Q: What is the target, and where does the binder sit?

A: It is NADPH-dependent 7-cyano-7-deazaguanine reductase from Acidithiobacillus ferrooxidans. A 67-residue minibinder pairs with one of its strands and covers the neighbouring helices and loops. All structures and effects on binding here are computed, not measured.

Q: The target sequence is: MPSQPSRELERFSNPHPERDYVVHMDLPEFTCLCPLTGQPDFAHFMLDFIPDQHNVELKSLKLYLWSFRDEGAFHEAMTNRIADDLIGLINPRYLRLLGRWYVRGGITTDVLIEHRQPGWQNPDILGQLPTVRWAQHQPGH

The starting binder is: GEYYFEEDGYYYYYRLRKFKDENGNEYYRLVFIFYDMEDDYVFVVVVYVDAEDYDPDFFFRLFYYFR

Predicted starting complex, target first:
Amino acid sequence: MPSQPSRELERFSNPHPERDYVVHMDLPEFTCLCPLTGQPDFAHFMLDFIPDQHNVELKSLKLYLWSFRDEGAFHEAMTNRIADDLIGLINPRYLRLLGRWYVRGGITTDVLIEHRQPGWQNPDILGQLPTVRWAQHQPGH
Amino acid sequence: GEYYFEEDGYYYYYRLRKFKDENGNEYYRLVFIFYDMEDDYVFVVVVYVDAEDYDPDFFFRLFYYFR
């Protein structure tokens, strides 16, 4: 039987809390509803984090993201909610969530959220993060 | 190297490569791909770690816990 959507995020212990490393997840198939029209909205999320004591469990994350497909929410509200839920779950040293929203009418919206634990710094490992590229217009014909 | 296998409705793939950034710092990039055949869904997890902090136990512990 296929898995069912669920708002329950799960975590597991970081096996290497003694060092910083970046976990990057590409989450290309997010959907929810436009709160004004009820039409589907689509997003590509890119998640980067440096775990402290916990990591997010992958299947729970998938089911969590699927649980929003029938919910109406503005792009920035949804992106902030997902970031807040992840931060609350795993309290990472660093988190960056980019929501790249595909919208009708030729407008794309990128929402970028960044979080750091107070006092944590590691500029060398932050240099390893993928470069953020903002949505671009297609070239004219 | 590359490695893959199938277990409990999942297909697993991983790749490890060493890279140097524009400032000459060396790091390892680990790519894990998990395919859930029942739900037809792909997880892609990429891990970056400074080369000085990498060892084989680092890789296998992360792979075990992400499964």
């Amino acid at each position: 039987m296929p898995s069912q959507p669920s708002r329950e995020l799960e975590r597991f212990s970081n096996p290497h809390p003694e060092r910083d490393y970046v976990v990057h997840m590409d989450l290309p198939e997010f959907t929810c509803l436009c709160p004004l029209t009820g039409q589907p909205d689509f997003a590509h999320f890119m998640l980067d984090f440096i775990p402290d004591q916990h990591n997010v469990e992958l299947k729970s994350l998938k089911l969590y993201l699927w649980s929003f497909r029938d919910e109406g929410a503005f792009h920035e509200a949804m992106t902030n909610r997902i970031a807040d839920d992840l931060i609350g779950l795993i309290n990472p040293r660093y988190l960056r969530l980019l929501g790249r929203w595909y919208v009708r009418g030729g407008i794309t919206t990128d929402v970028l959220i960044e979080h750091r634990q107070p006092g944590w710094q590691n500029p060398d490992i932050l240099g390893q993060l993928p470069t953020v590229r903002w949505a671009q217009h297609q070239p004219g014909h | 190297g590359e490695y893959y296998f199938e277990e409990d409705g999942y297909y697993y793939y991983y790749r490890l490569r060493k890279f140097k950034d524009e400032n000459g710092n060396e790091y390892y990039r680990l790519v894990f791909i998990f395919y859930d055949m029942e739900d037809d869904y792909v997880f892609v997890v990429v891990v970056y770690v400074d080369a000085e902090d990498y060892d084989p136990d680092f890789f296998f512990r992360l792979f075990y816990y992400f499964r």

With that as the reference, the best design so far, what do binder substitutions F19Y and Y27W do?

A: Binder F19 has no steady contact, while Y27 rests on target Q128. The mutant ranks far higher and becomes the reference. Y19 hydrogen-bonds to target Q128, and W27 spans target D124, I125 and Q128. Fuller coverage of this helix probably helps, though neither substitution can be credited alone.

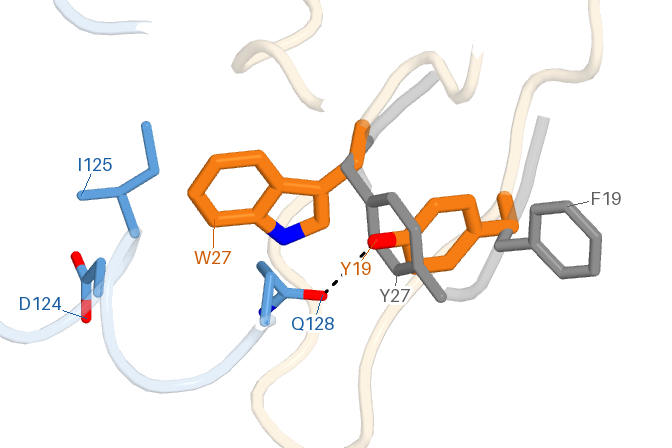
F19Y and Y27W beside target D124, I125 and Q128, with old side chains gray, new ones orange and target residues blue. Throughout, dashed lines are the polar contacts of just the one model drawn; the text counts only contacts that most of the models share.

Q: What about V46E?

A: Binder V46 pairs its backbone with target H24 and lies against that residue. The ranking hardly moves, so the reference stays. Glutamate keeps both contacts, although it nears the negative charge of target D26. Backbone pairing may matter more here than the side chain.

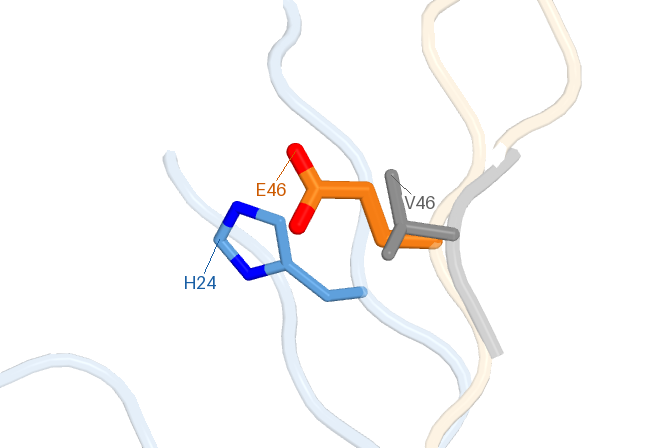
V46E beside target H24.

Q: And Y48H with R61N?

A: Binder Y48 pairs with and touches target V22; R61 meets target P15 and H16, hydrogen-bonding to the proline's backbone. This mutant ranks about the same and is not kept. H48 retains the pairing but leans on target Q128, while N61 hydrogen-bonds to target H16, perhaps an even exchange.

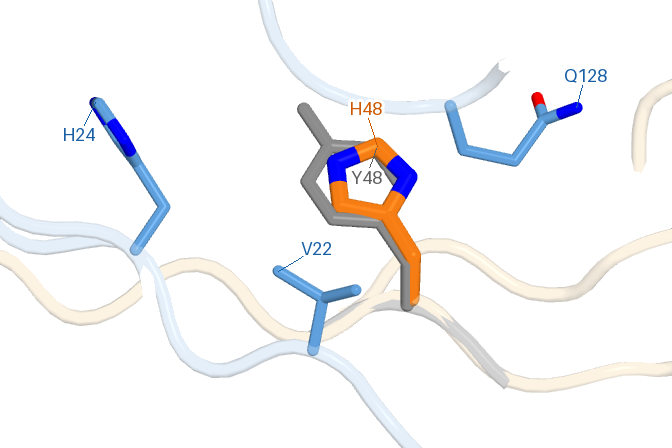
Y48H with target V22, H24 and Q128.

Q: How do V45L and R61V fare?

A: Binder V45 sits against target M25 and L58, and R61 against target P15 and H16. The pair is predicted to weaken binding greatly and is dropped. L45 trades target L58 for V23, and V61 keeps only its contact with target P15, without the hydrogen bond. Either loss could contribute.

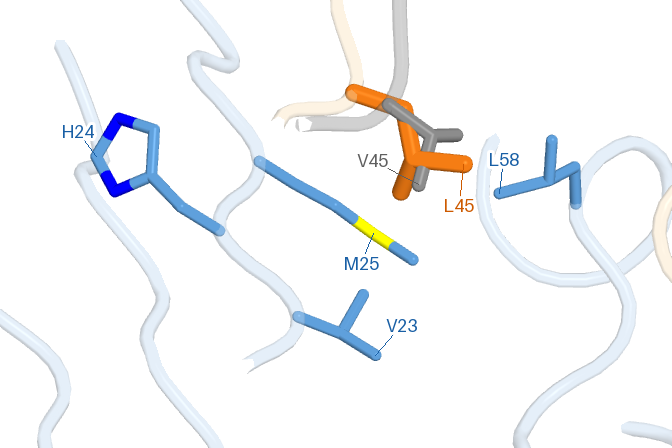
V45L among target V23, H24, M25 and L58.

Q: What does R61D do alone?

A: It replaces the same arginine beside target P15 and H16. The mutant ranks better and is the new reference. D61 touches both and hydrogen-bonds to the histidine. Asparagine made that bond too, in a pair that gained nothing, so negative charge may be what suits this loop, which also carries target R19.

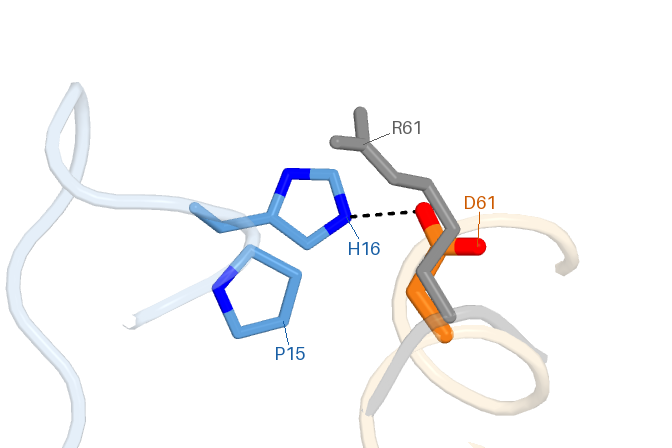
R61D beside target P15 and H16.

Q: What happens with V49I, Y65A and F66Y?

A: Binder V49 touches target Y21; Y65 covers target F12 and P15; F66 meets target F12, V23, N55 and L58. Together the substitutions are expected to help, and all enter the reference. I49 also reaches target R19, A65 keeps both neighbours, and Y66 hydrogen-bonds to target N55 while leaving V23. The fit may be closer, but the contributions cannot be separated.

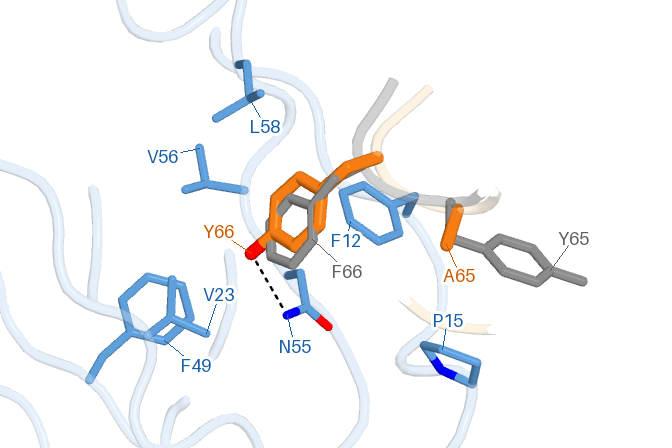
F66Y and Y65A near target F12, P15, N55 and L58.

Q: How does V46E behave on this background?

A: Binder V46 still pairs with target H24. Again predicted binding is essentially unchanged, and valine stays. Glutamate preserves the pairing and approaches target D26 as before, suggesting that any repulsion is mild.

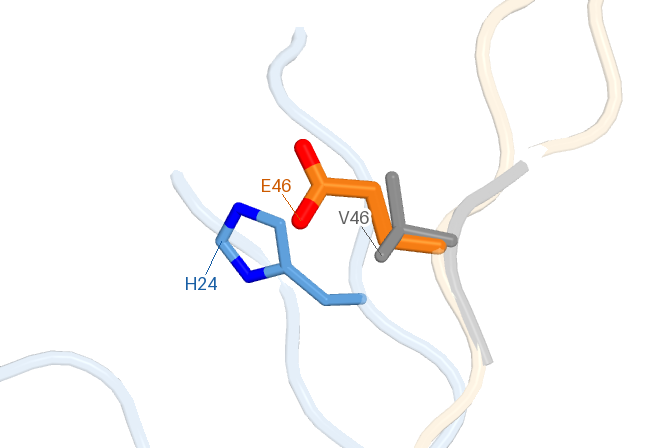
V46E next to target H24.

Q: What about F34Y with Y66F?

A: Binder F34 touches target L58, while Y66 touches target F12 and L58 and bonds to N55. The mutant ranks level with the reference, which stands. Y34 keeps its contact, and F66 swaps the hydrogen bond for contact with target V23 and N55, which may compensate.

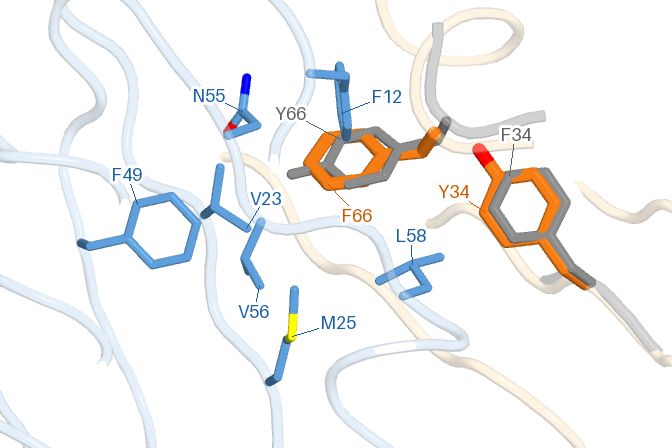
F34Y and Y66F near target F12, V23, N55 and L58.

Q: And Y3I, W27M and Y66F together?

A: Binder Y3 has no lasting contact, W27 spans target D124, I125 and Q128, and Y66 bonds to target N55. No clear change is predicted, and none is kept. I3 stays off the interface, M27 reaches only target Q128, and F66 regains target V23. The smaller footprint at binder position 27 seems tolerable in this combination.

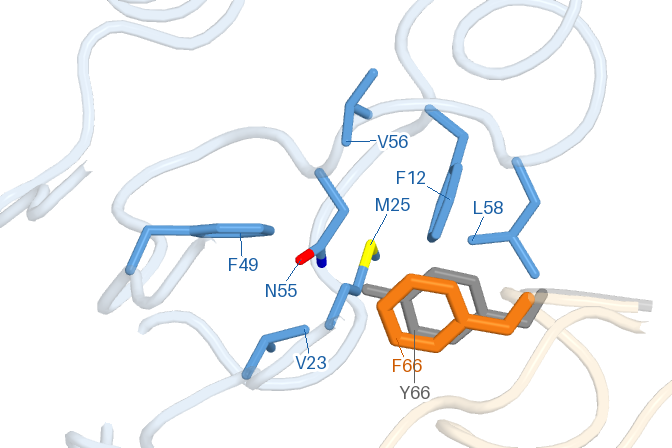
Y66F among target F12, V23, N55 and L58.

Q: What do V45W and L62W do?

A: Binder V45 touches target L58, and L62 lies against target P15 and Y21. The mutant ranks far lower and is discarded. Both tryptophans reach more residues, including target F12, and W62 hydrogen-bonds to target Y21. However, binder F43, F58 and D61 lose contact with target K59, R19 and P15, respectively. The bulk probably disturbs the surrounding fit.

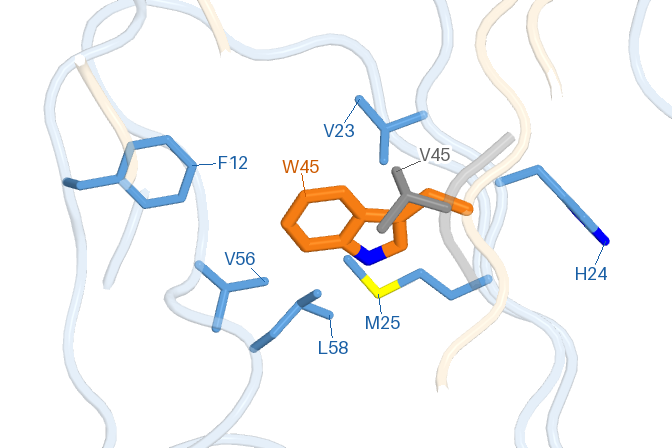
V45W among target F12, V23, M25 and L58.

Q: How about Y19F with Y66F?

A: These binder tyrosines hydrogen-bond to target Q128 and N55, respectively. The ranking is similar, leaving the reference in place. Each phenylalanine still touches the same partner, so neither hydroxyl appears essential.

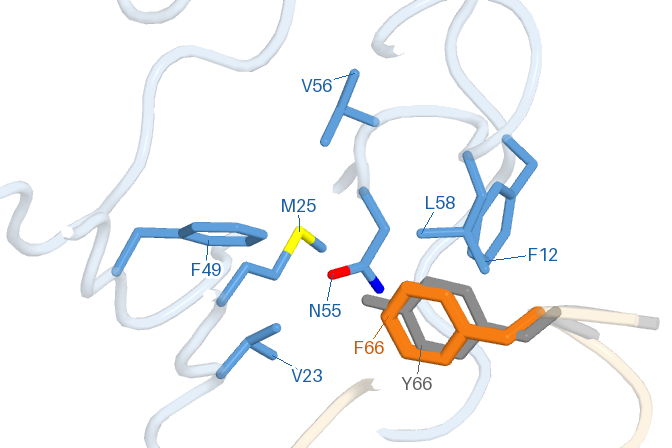
Y66F beside target F12, V23, N55 and L58.

Q: And Y66F by itself?

A: Binder Y66 sits by target F12 and L58, bonded to N55. The substitution is expected neither to help nor to hurt, and tyrosine stays. F66 touches all three plus target V23. Since either ring serves, the earlier triple mutant's gain probably came from V49I, Y65A or both.

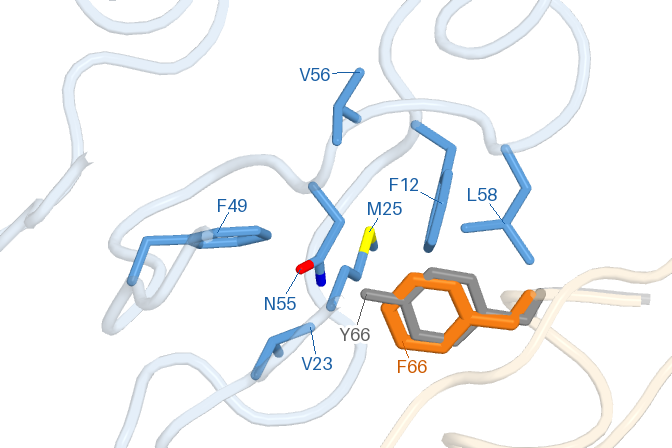
Y66F with target F12, V23, M25, N55 and L58.

Q: What does F43A do?

A: Binder F43 lies across target L58, K59 and K62. The mutant ranks about the same and is not adopted. Alanine only grazes target L58. New contacts appear elsewhere, with target H141 and M25, but they do not clearly explain why the ring is dispensable.

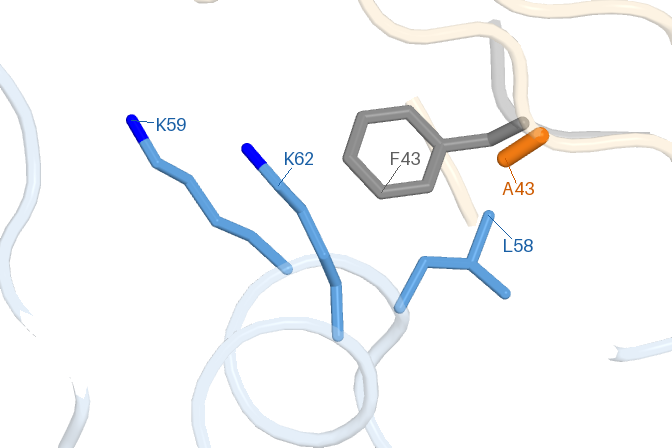
F43A facing target L58, K59 and K62.

Q: What about W27M with V47I?

A: Binder W27 covers target D124, I125 and Q128, and V47 touches target Y21. The pair is expected to hurt and is dropped. M27 retains only target Q128, while I47 adds target V23. Methionine was tolerated in another combination, so crowding by isoleucine is plausible, though not isolated.

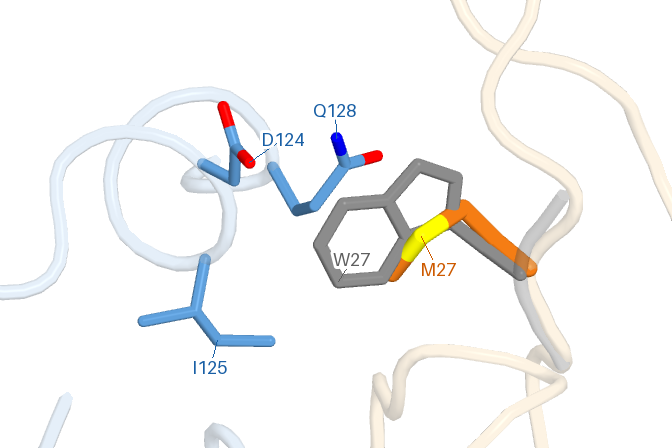
W27M beside target D124, I125 and Q128.

Q: How does N25K fare?

A: Binder N25 just brushes target D124. Predicted binding holds steady, as does the reference. Lysine rests against that aspartate without a salt bridge, perhaps too exposed to add much.

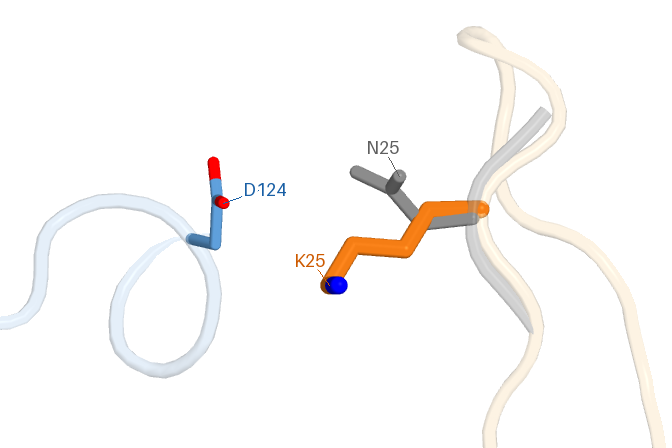
N25K beside target D124.

Q: And Y48W?

A: Binder Y48 meets target V22 through both backbone and ring. Tryptophan ranks worse and is left out. It keeps those contacts and adds target H24 and P130, while binder F43 loses target K59. The larger ring may shift how the binder sits.

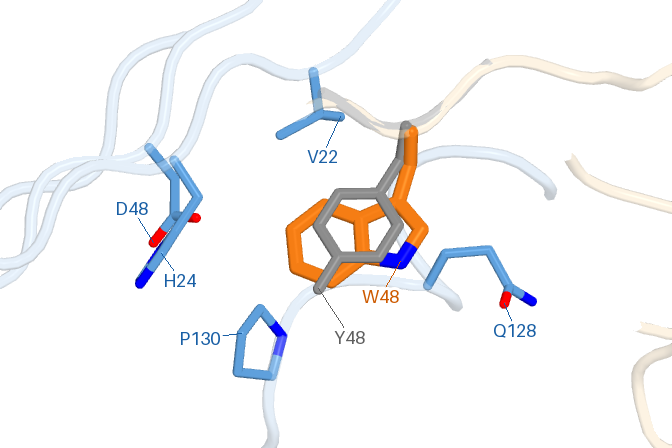
Y48W near target V22, H24, Q128 and P130.

Q: What about Y48F?

A: This alters the same tyrosine against target V22. It ranks about level, so tyrosine remains. Phenylalanine preserves the pairing and ring contact, suggesting that the hydroxyl contributes little.

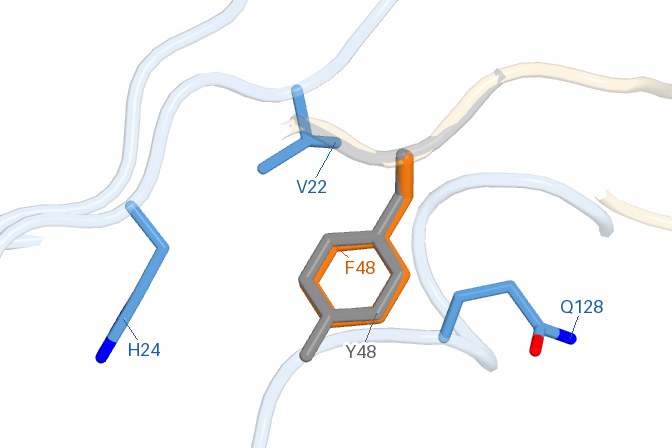
Y48F near target V22, H24 and Q128.

Q: What happens with W27Y and Y64N?

A: Binder W27 spans target D124, I125 and Q128, while Y64 has no regular partner. The ranking barely changes, and neither is kept. N64 stays off the interface, Y27 touches only target Q128, and binder Y19 loses its hold on that glutamine. Binder Y48 moves from target V22 toward L129 and P130, possibly compensating.

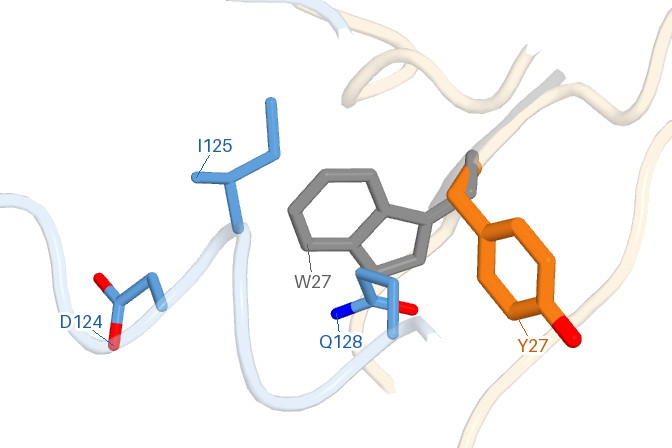
W27Y beside target D124, I125 and Q128.

Q: Which design is best overall?

A: The reference carrying F19Y, Y27W, V49I, R61D, Y65A and F66Y ranks far above the start, with a confidently predicted interface. Its sequence is: GEYYFEEDGYYYYYRLRKYKDENGNEWYRLVFIFYDMEDDYVFVVVVYIDAEDYDPDFFFDLFYAYR

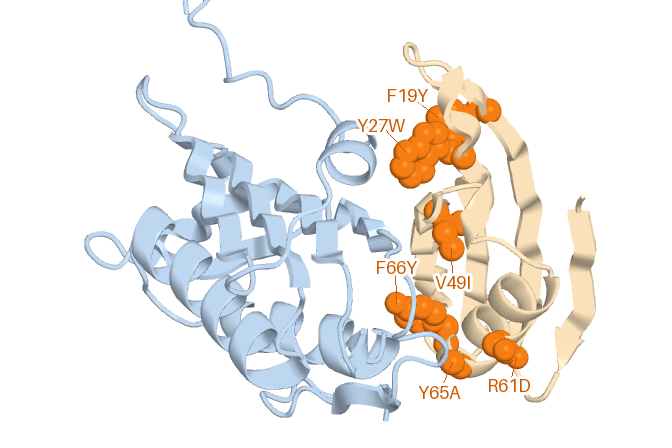
The final complex, with the target pale blue, the binder pale orange and side chains that differ from the start as orange spheres.

Q: What does this target want from a binder?

A: The predictions favor a binder strand whose positions 46 and 48 pair with the backbone of target H24 and V22. Around it, they favor modest hydrophobic side chains: valines at binder positions 45 and 47, isoleucine at 49 and leucine at 62, covering target P15, Y21 and L58. Aspartate suits binder position 61 beside target H16, alanine suffices at 65, and phenylalanine or tyrosine serves at 66. Binder D36, D39 and D55 form modelled salt bridges with target K59 or R19, though no mutant tests them.

Binder Y19 and W27 together bring the largest predicted gain, near target Q128, yet each can be reverted in a later combination at little cost.

The predictions disfavor tryptophan at binder position 48 and the combinations that enlarge 45, 47 or 62. Touching more of this target does not by itself make a design rank higher.